The surface that the binder covered on its target, a YqaJ viral recombinase domain-containing protein from unclassified Candidatus Gastranaerophilales, was largely helical, with a hydrophobic patch bordered by polar and charged side chains. All structures and outcomes described here were computed, and none was tested experimentally.

Target sequence: MIIHNEIKQGSKEWYDIKKLKFTASHASTILARGRGVQTLIKQMLAEYYSSGNYEEYSDKYKNSNMQRGNDYEAKARAVYELETGNKVQQVGFIETDEFEGCSPDGLVNEEGLLEIKNPNDNRFLQLILDEKIDKEYLDQMQMQIYVSKRAWCDFFAFNPNFTPCYYIKRIHADLGTQVALAQALQEAKEKLKSQKDILDKKLIAERSKNE

Starting sequence of the 65-residue minibinder: MLAEILDKIARIFKRNRDSDFGSPEDREELQKLADELAANRDDYKGLTRKVAEEVYAIVKSYLSR

Co-folded model of the target and the binder:
Amino acid sequence: MIIHNEIKQGSKEWYDIKKLKFTASHASTILARGRGVQTLIKQMLAEYYSSGNYEEYSDKYKNSNMQRGNDYEAKARAVYELETGNKVQQVGFIETDEFEGCSPDGLVNEEGLLEIKNPNDNRFLQLILDEKIDKEYLDQMQMQIYVSKRAWCDFFAFNPNFTPCYYIKRIHADLGTQVALAQALQEAKEKLKSQKDILDKKLIAERSKNE
Amino acid sequence: MLAEILDKIARIFKRNRDSDFGSPEDREELQKLADELAANRDDYKGLTRKVAEEVYAIVKSYLSR
Repeated sequence: MIIHNEIKQGSKEWYDIKKLKFTASHASTILARGRGVQTLIKQMLAEYYSSGNYEEYSDKYKNSNMQRGNDYEAKARAVYELETGNKVQQVGFIETDEFEGCSPDGLVNEEGLLEIKNPNDNRFLQLILDEKIDKEYLDQMQMQIYVSKRAWCDFFAFNPNFTPCYYIKRIHADLGTQVALAQALQEAKEKLKSQKDILDKKLIAERSKNE
Repeated sequence: MLAEILDKIARIFKRNRDSDFGSPEDREELQKLADELAANRDDYKGLTRKVAEEVYAIVKSYLSR
């Protein structure tokens, strides 16, 4: 397992190191298996071999919701540390092999992770009313737990327009989901590697790799 | 086959999600599946072996509770 502390999330280096890696944002697609995984693999391979479309890679994340999330992350982290007494170590990227990694919003002490969401007012209010975390977020956190080999992830929803300005819930490793991820990721990686081996004989990767 | 073993293990954990220990029958089944992973370990290769070892560790940790 390699932890990249010096890579800033959202930077060009961050997008480059993520190429050909299944990450936590893919978790629901990976767990569902089937055509969604095949489509994801084709997209990942296209991103790896194409030279022109990935100079604008950061623009893919410049929609208003993603931009708002980045603007609030540092404040959310400070509030989390204050309210919980936990220490958060920021990380850029964690990789476990050539085709697998994750980008948690932080490492928490020795055993945990932090995942920050910055919902708009309506989404924050709905979360307070029903206390239900979307399945896509639960799957994302389970994959971060799987990749990092940590025990739990704190879900931290932050909206400074409310008092209190946060919702927090600790999500523990779900062993059924962990085993399902282990199997689904193995199958997805084998498919990705097989197709990459075919394409390596037919195409030249546009990005130079260090040895 | 590893896929069948892993599917069985995942289903057992899902139906025992609300129990700290699981049923005696399910614990016995998990032990049998772990023994099968261990017995077949040398037949697994590459990513398949890595996954088999990871799931084996999860099951052994659970059963030690």

Binder helices 1 and 3 formed most of the interface. Their I9, A10, F13, V55 and Y62 covered the patch at target L175 and V179, while binder R17 and E54 formed salt bridges with target D174 and K149, respectively. Each mutant was made from, and compared with, the parent sequence, meaning the best design up to that point.

## Mutant E54N

Carrying E54N, the binder was predicted to bind far worse than the parent sequence. On helix 3, asparagine kept the glutamate's hydrogen bond to target Y146 but lost its salt bridge with target K149, suggesting that the negative charge mattered.

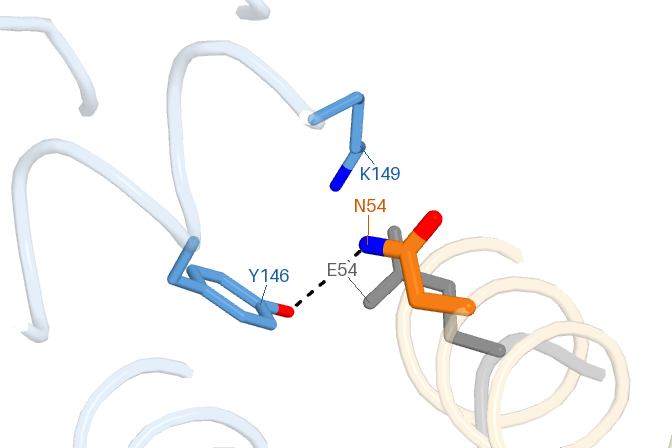
E54N beside target Y146 and K149, with the old side chain in gray, the new one in orange and target residues in blue. The close-ups each come from a single predicted structure, whose polar contacts are dashed; only those that persist from model to model count as bonds in the text.

## Mutant L2S/I9Y/R65K

Given L2S/I9Y/R65K, the binder was expected to bind much more weakly, and it could not be placed reliably. Of the original residues, only I9 on helix 1 had steadily touched the target, at V179. A bulky tyrosine may have fitted poorly there, although that swap was not isolated.

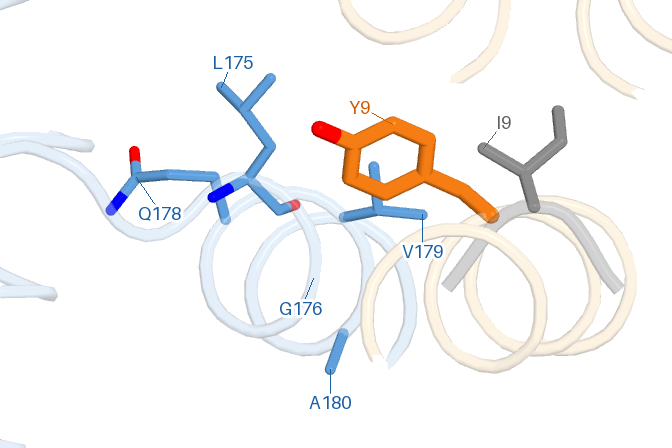
I9Y laid onto the parent's pose, near target L175, G176, Q178, V179 and A180.

## Mutant A10I/E54Q/I58L

The swaps A10I/E54Q/I58L were expected to weaken the complex greatly, and no dependable pose emerged. Binder A10 had rested against target V179, while I58 had only grazed target L175 and Q178. Crowding at position 10 and loss of charge at position 54 were both plausible causes, but could not be separated.

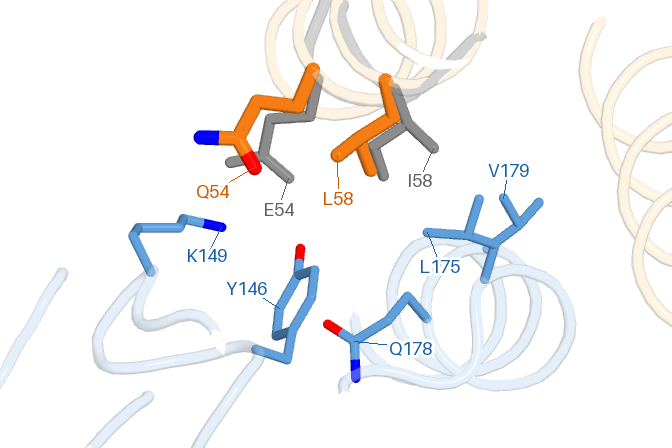
E54Q/I58L superimposed on the parent's pose, with target Y146, K149, L175, Q178 and V179.

## Mutant Y62I

The swap Y62I was made, and the predicted outcome was a steep decline in binding. Y62, on helix 3, had lain against target L175, whereas the mutant's placement was uncertain. The shorter, branched isoleucine perhaps could not replace the ring's broad face.

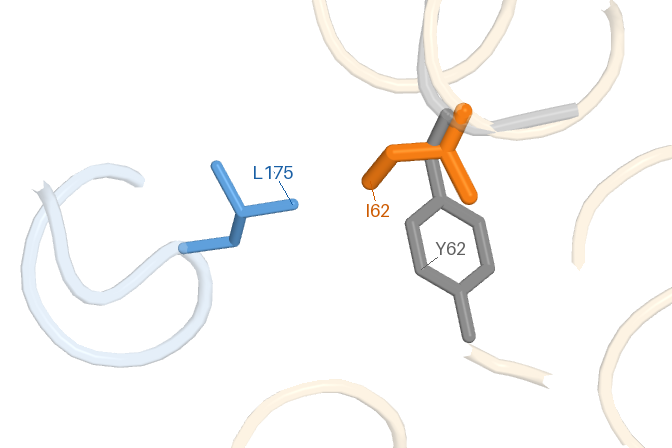
Y62I laid onto the parent's pose beside target L175.

## Mutant L6E

With L6E, the binder had far poorer predicted binding than the parent sequence. L6 on helix 1 had leaned on target Q183, and the mutant found no convincing arrangement. Partly burying a carboxylate in place of leucine probably cost favorable interactions with water.

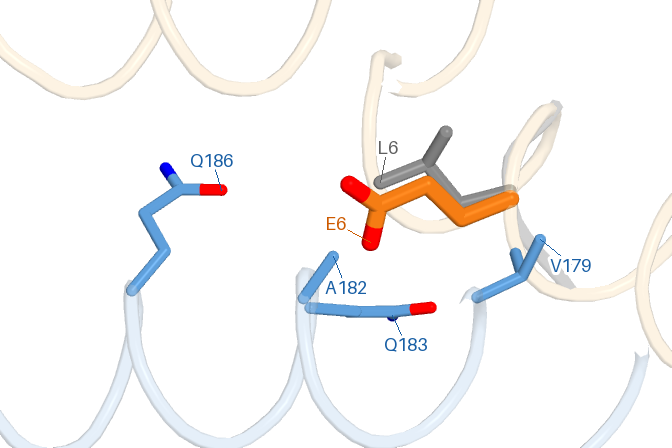
L6E superimposed on the parent's pose, near target V179, A182, Q183 and Q186.

## Mutant F13M

Once given F13M, the binder was predicted to hold the target much less well. F13 on helix 1 had covered target L175 and V179, but methionine left the pose unresolved. Since methionine is also nonpolar, shape or flexibility may have been responsible.

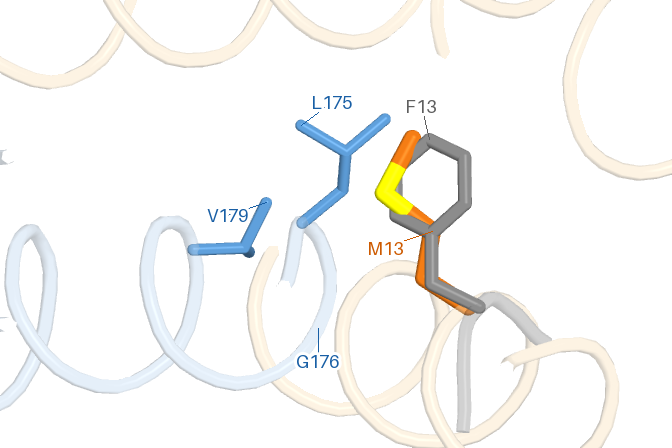
F13M with target L175, G176 and V179.

## Mutant K14Y

K14Y was expected to destabilize the complex severely. K14 on helix 1 had merely brushed target G176, and the mutant could not be positioned with confidence. So slight a contact did not explain the loss.

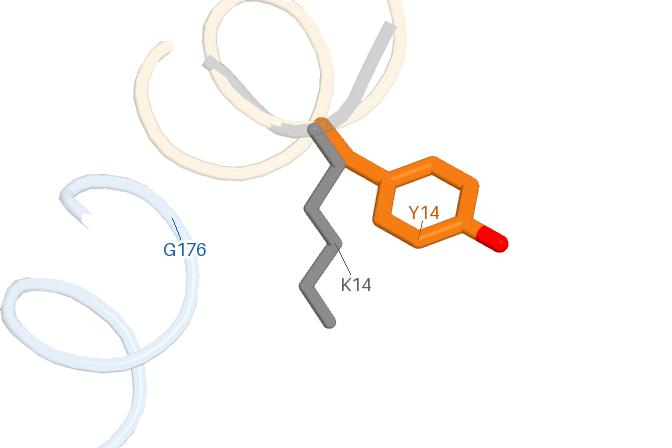
K14Y laid onto the parent's pose near target G176.

## Mutant L47D

The binder received L47D, and the computed result was an improvement in binding. On helix 3, leucine had packed against target K189, whereas aspartate formed a salt bridge with target K193. An acidic side chain apparently suited these lysines better, and L47D entered the parent sequence.

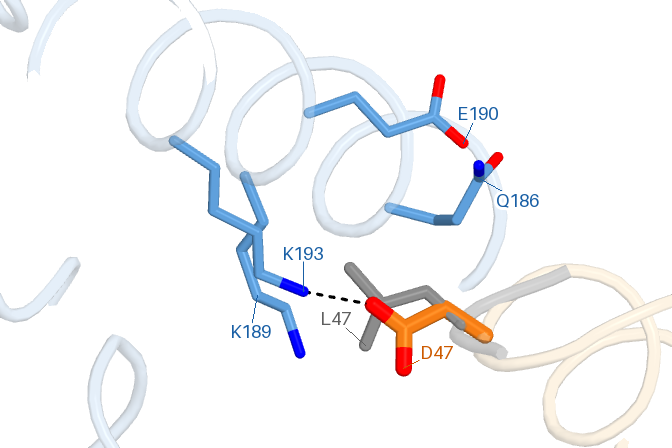
L47D among target Q186, K189, E190 and K193.

## Mutant F13K

Carrying F13K, the binder was modelled as binding far worse than the parent sequence. Lysine stayed against target G176 and formed a salt bridge with target D174, but gave up the ring's contacts with L175 and V179. The pose shifted: binder I9 and A10 left target V179, and binder D7 lost its salt bridge with target R33. New contacts, from binder I9 and L30 to target L175 and from binder D47 to target Q186, apparently could not repay the disturbed hydrophobic packing.

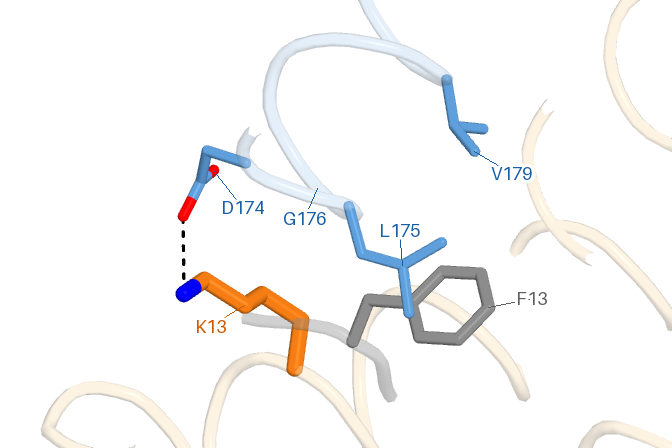
F13K with target D174, L175, G176 and V179.

## Mutant D47N

Given D47N, the binder was expected to bind less well. The salt bridge with target K193 disappeared, and asparagine only skimmed target D97, Q186 and K189. Because aspartate and asparagine are similar in size, the comparison pointed to charge as the useful property.

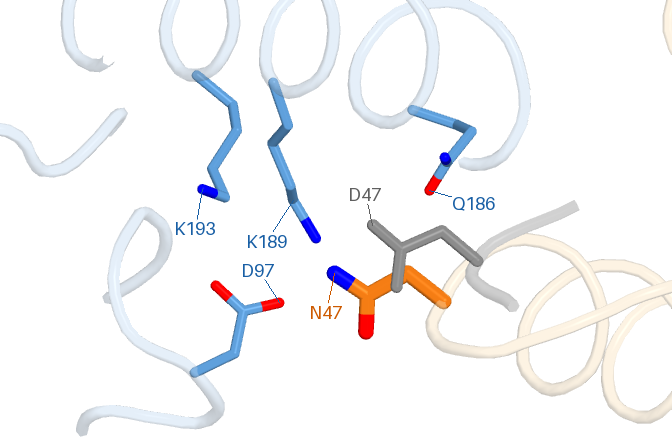
D47N near target D97, Q186, K189 and K193.

## Mutant Y62K

Y62K was predicted to weaken the complex sharply. Tyrosine had rested on target L175, while lysine yielded no trustworthy pose. Together with Y62I, this suggested a preference for an aromatic ring that neither a branched nor a long, charged side chain satisfied.

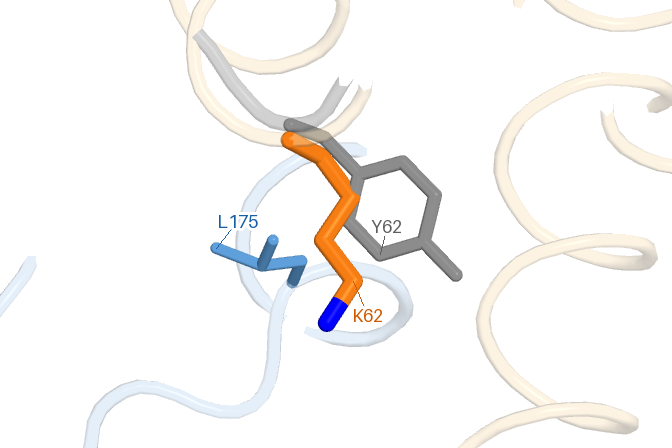
Y62K beside target L175.

## Mutant F13L

The swap F13L was introduced, and predicted binding was essentially unchanged. Leucine retained the contacts with target L175 and G176 but not V179, which binder I58 now met, possibly in compensation. Leucine may have filled the site more snugly than the more flexible methionine. The parent sequence kept F13.

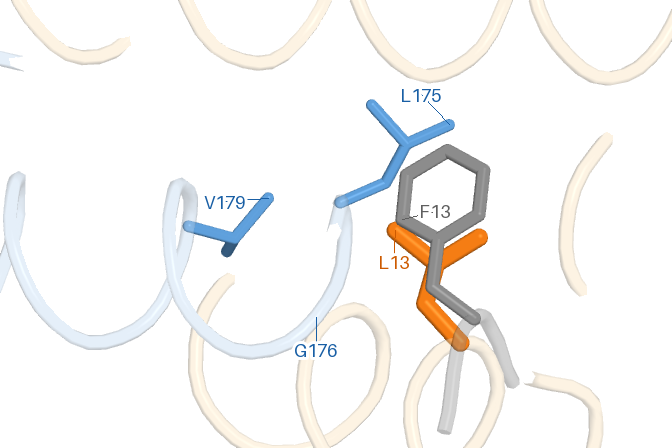
F13L with target L175, G176 and V179.

## Mutant A3R/I9L/R65D

Bearing A3R/I9L/R65D, the binder was predicted to bind far more weakly than the parent sequence, and its placement became unreliable. Binder A3 and R65 had made only glancing contact with target Q183 and L175, respectively, whereas I9 had packed against target V179. Altered packing at position 9 was again a candidate, but no single swap could be blamed.

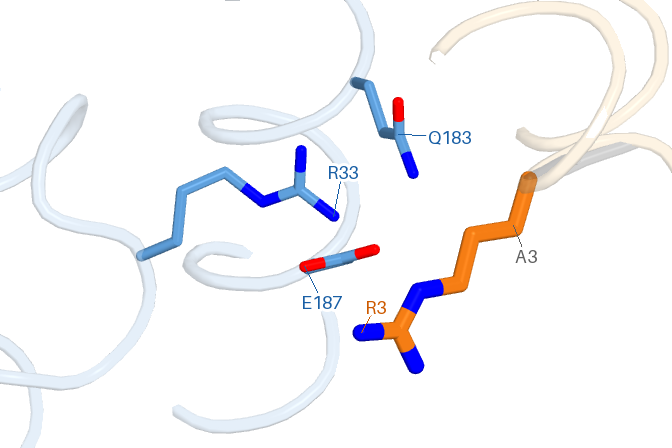
A3R near target R33, Q183 and E187.

## Mutant T48K

When given T48K, the binder was expected to bind the target better. In the parent sequence, T48 on helix 3 had scarcely reached target Q186 and E190. Lysine lay against Q186, probably helped by its length. Binder K50 also gained a salt bridge with target D97, although binder D47 came close to that same negative charge. T48K was carried forward alongside L47D.

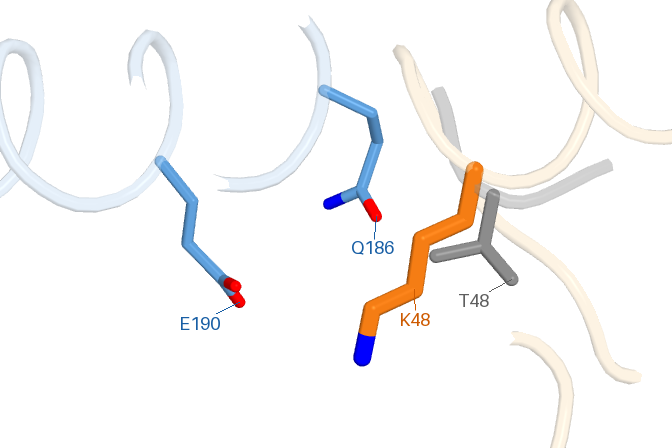
T48K beside target Q186 and E190.

## Mutant D7S/V51A/E54D

The combination D7S/V51A/E54D was expected to strengthen the complex. On helix 1, serine preserved the hydrogen bond to target Q183 but lost the salt bridge with target R33. On helix 3, alanine still met target A182 and Q186, while aspartate kept the bonds to target Y146 and K149 and added packing against Y146.

Elsewhere, binder D47 settled against target Q186 and K189, near the like charge of E190, and binder K50 lost its salt bridge with target D97. The smaller side chains may have allowed a closer fit, though none could be credited alone. All three swaps were retained.

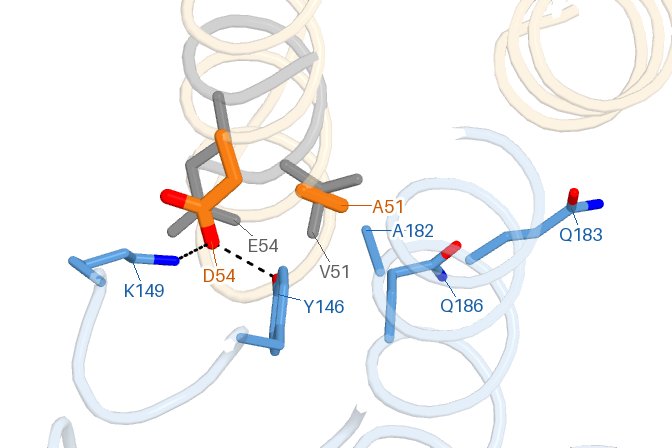
V51A/E54D with target Y146, K149, A182, Q183 and Q186.

## What the predictions favored

The best design combined D7S/L47D/T48K/V51A/E54D. Its interface was modelled with confidence, and its predicted binding was far better than that of the starting design.

Final sequence: MLAEILSKIARIFKRNRDSDFGSPEDREELQKLADELAANRDDYKGDKRKAAEDVYAIVKSYLSR

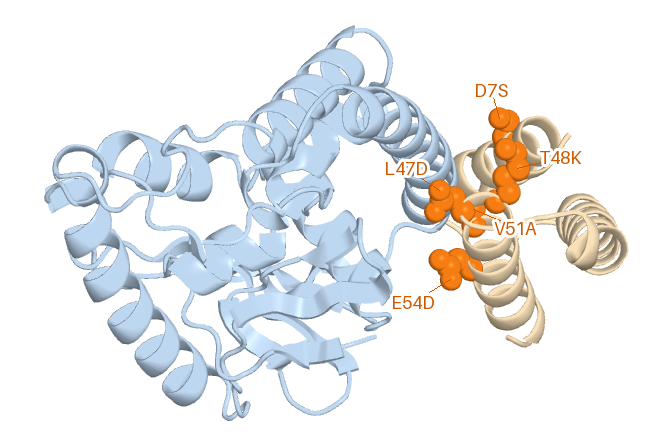
The final complex, with the target in pale blue, the binder in pale orange and side chains that differ from the start as orange spheres.

The predictions favored a hydrophobic center over target L175 and V179, supplied by binder I9, A10, F13, V55, I58 and Y62, with binder L6 against target Q183. Position 13 accepted phenylalanine or leucine but not methionine or lysine, and position 62 did best with tyrosine.

Around that center, they favored acidic side chains at binder positions 47 and 54, facing target K193 and K149. Lysine was preferred at binder position 48, where it lay against target Q186 and, in the final complex, paired with target E190. The smaller binder residues S7, A51 and D54 were favored as a set.

The changes to avoid, according to the predictions, were neutralizing the binder's acids at positions 47 and 54, replacing its K14 with tyrosine, and putting charge into its packing positions 6, 13 and 62, even where a new salt bridge resulted.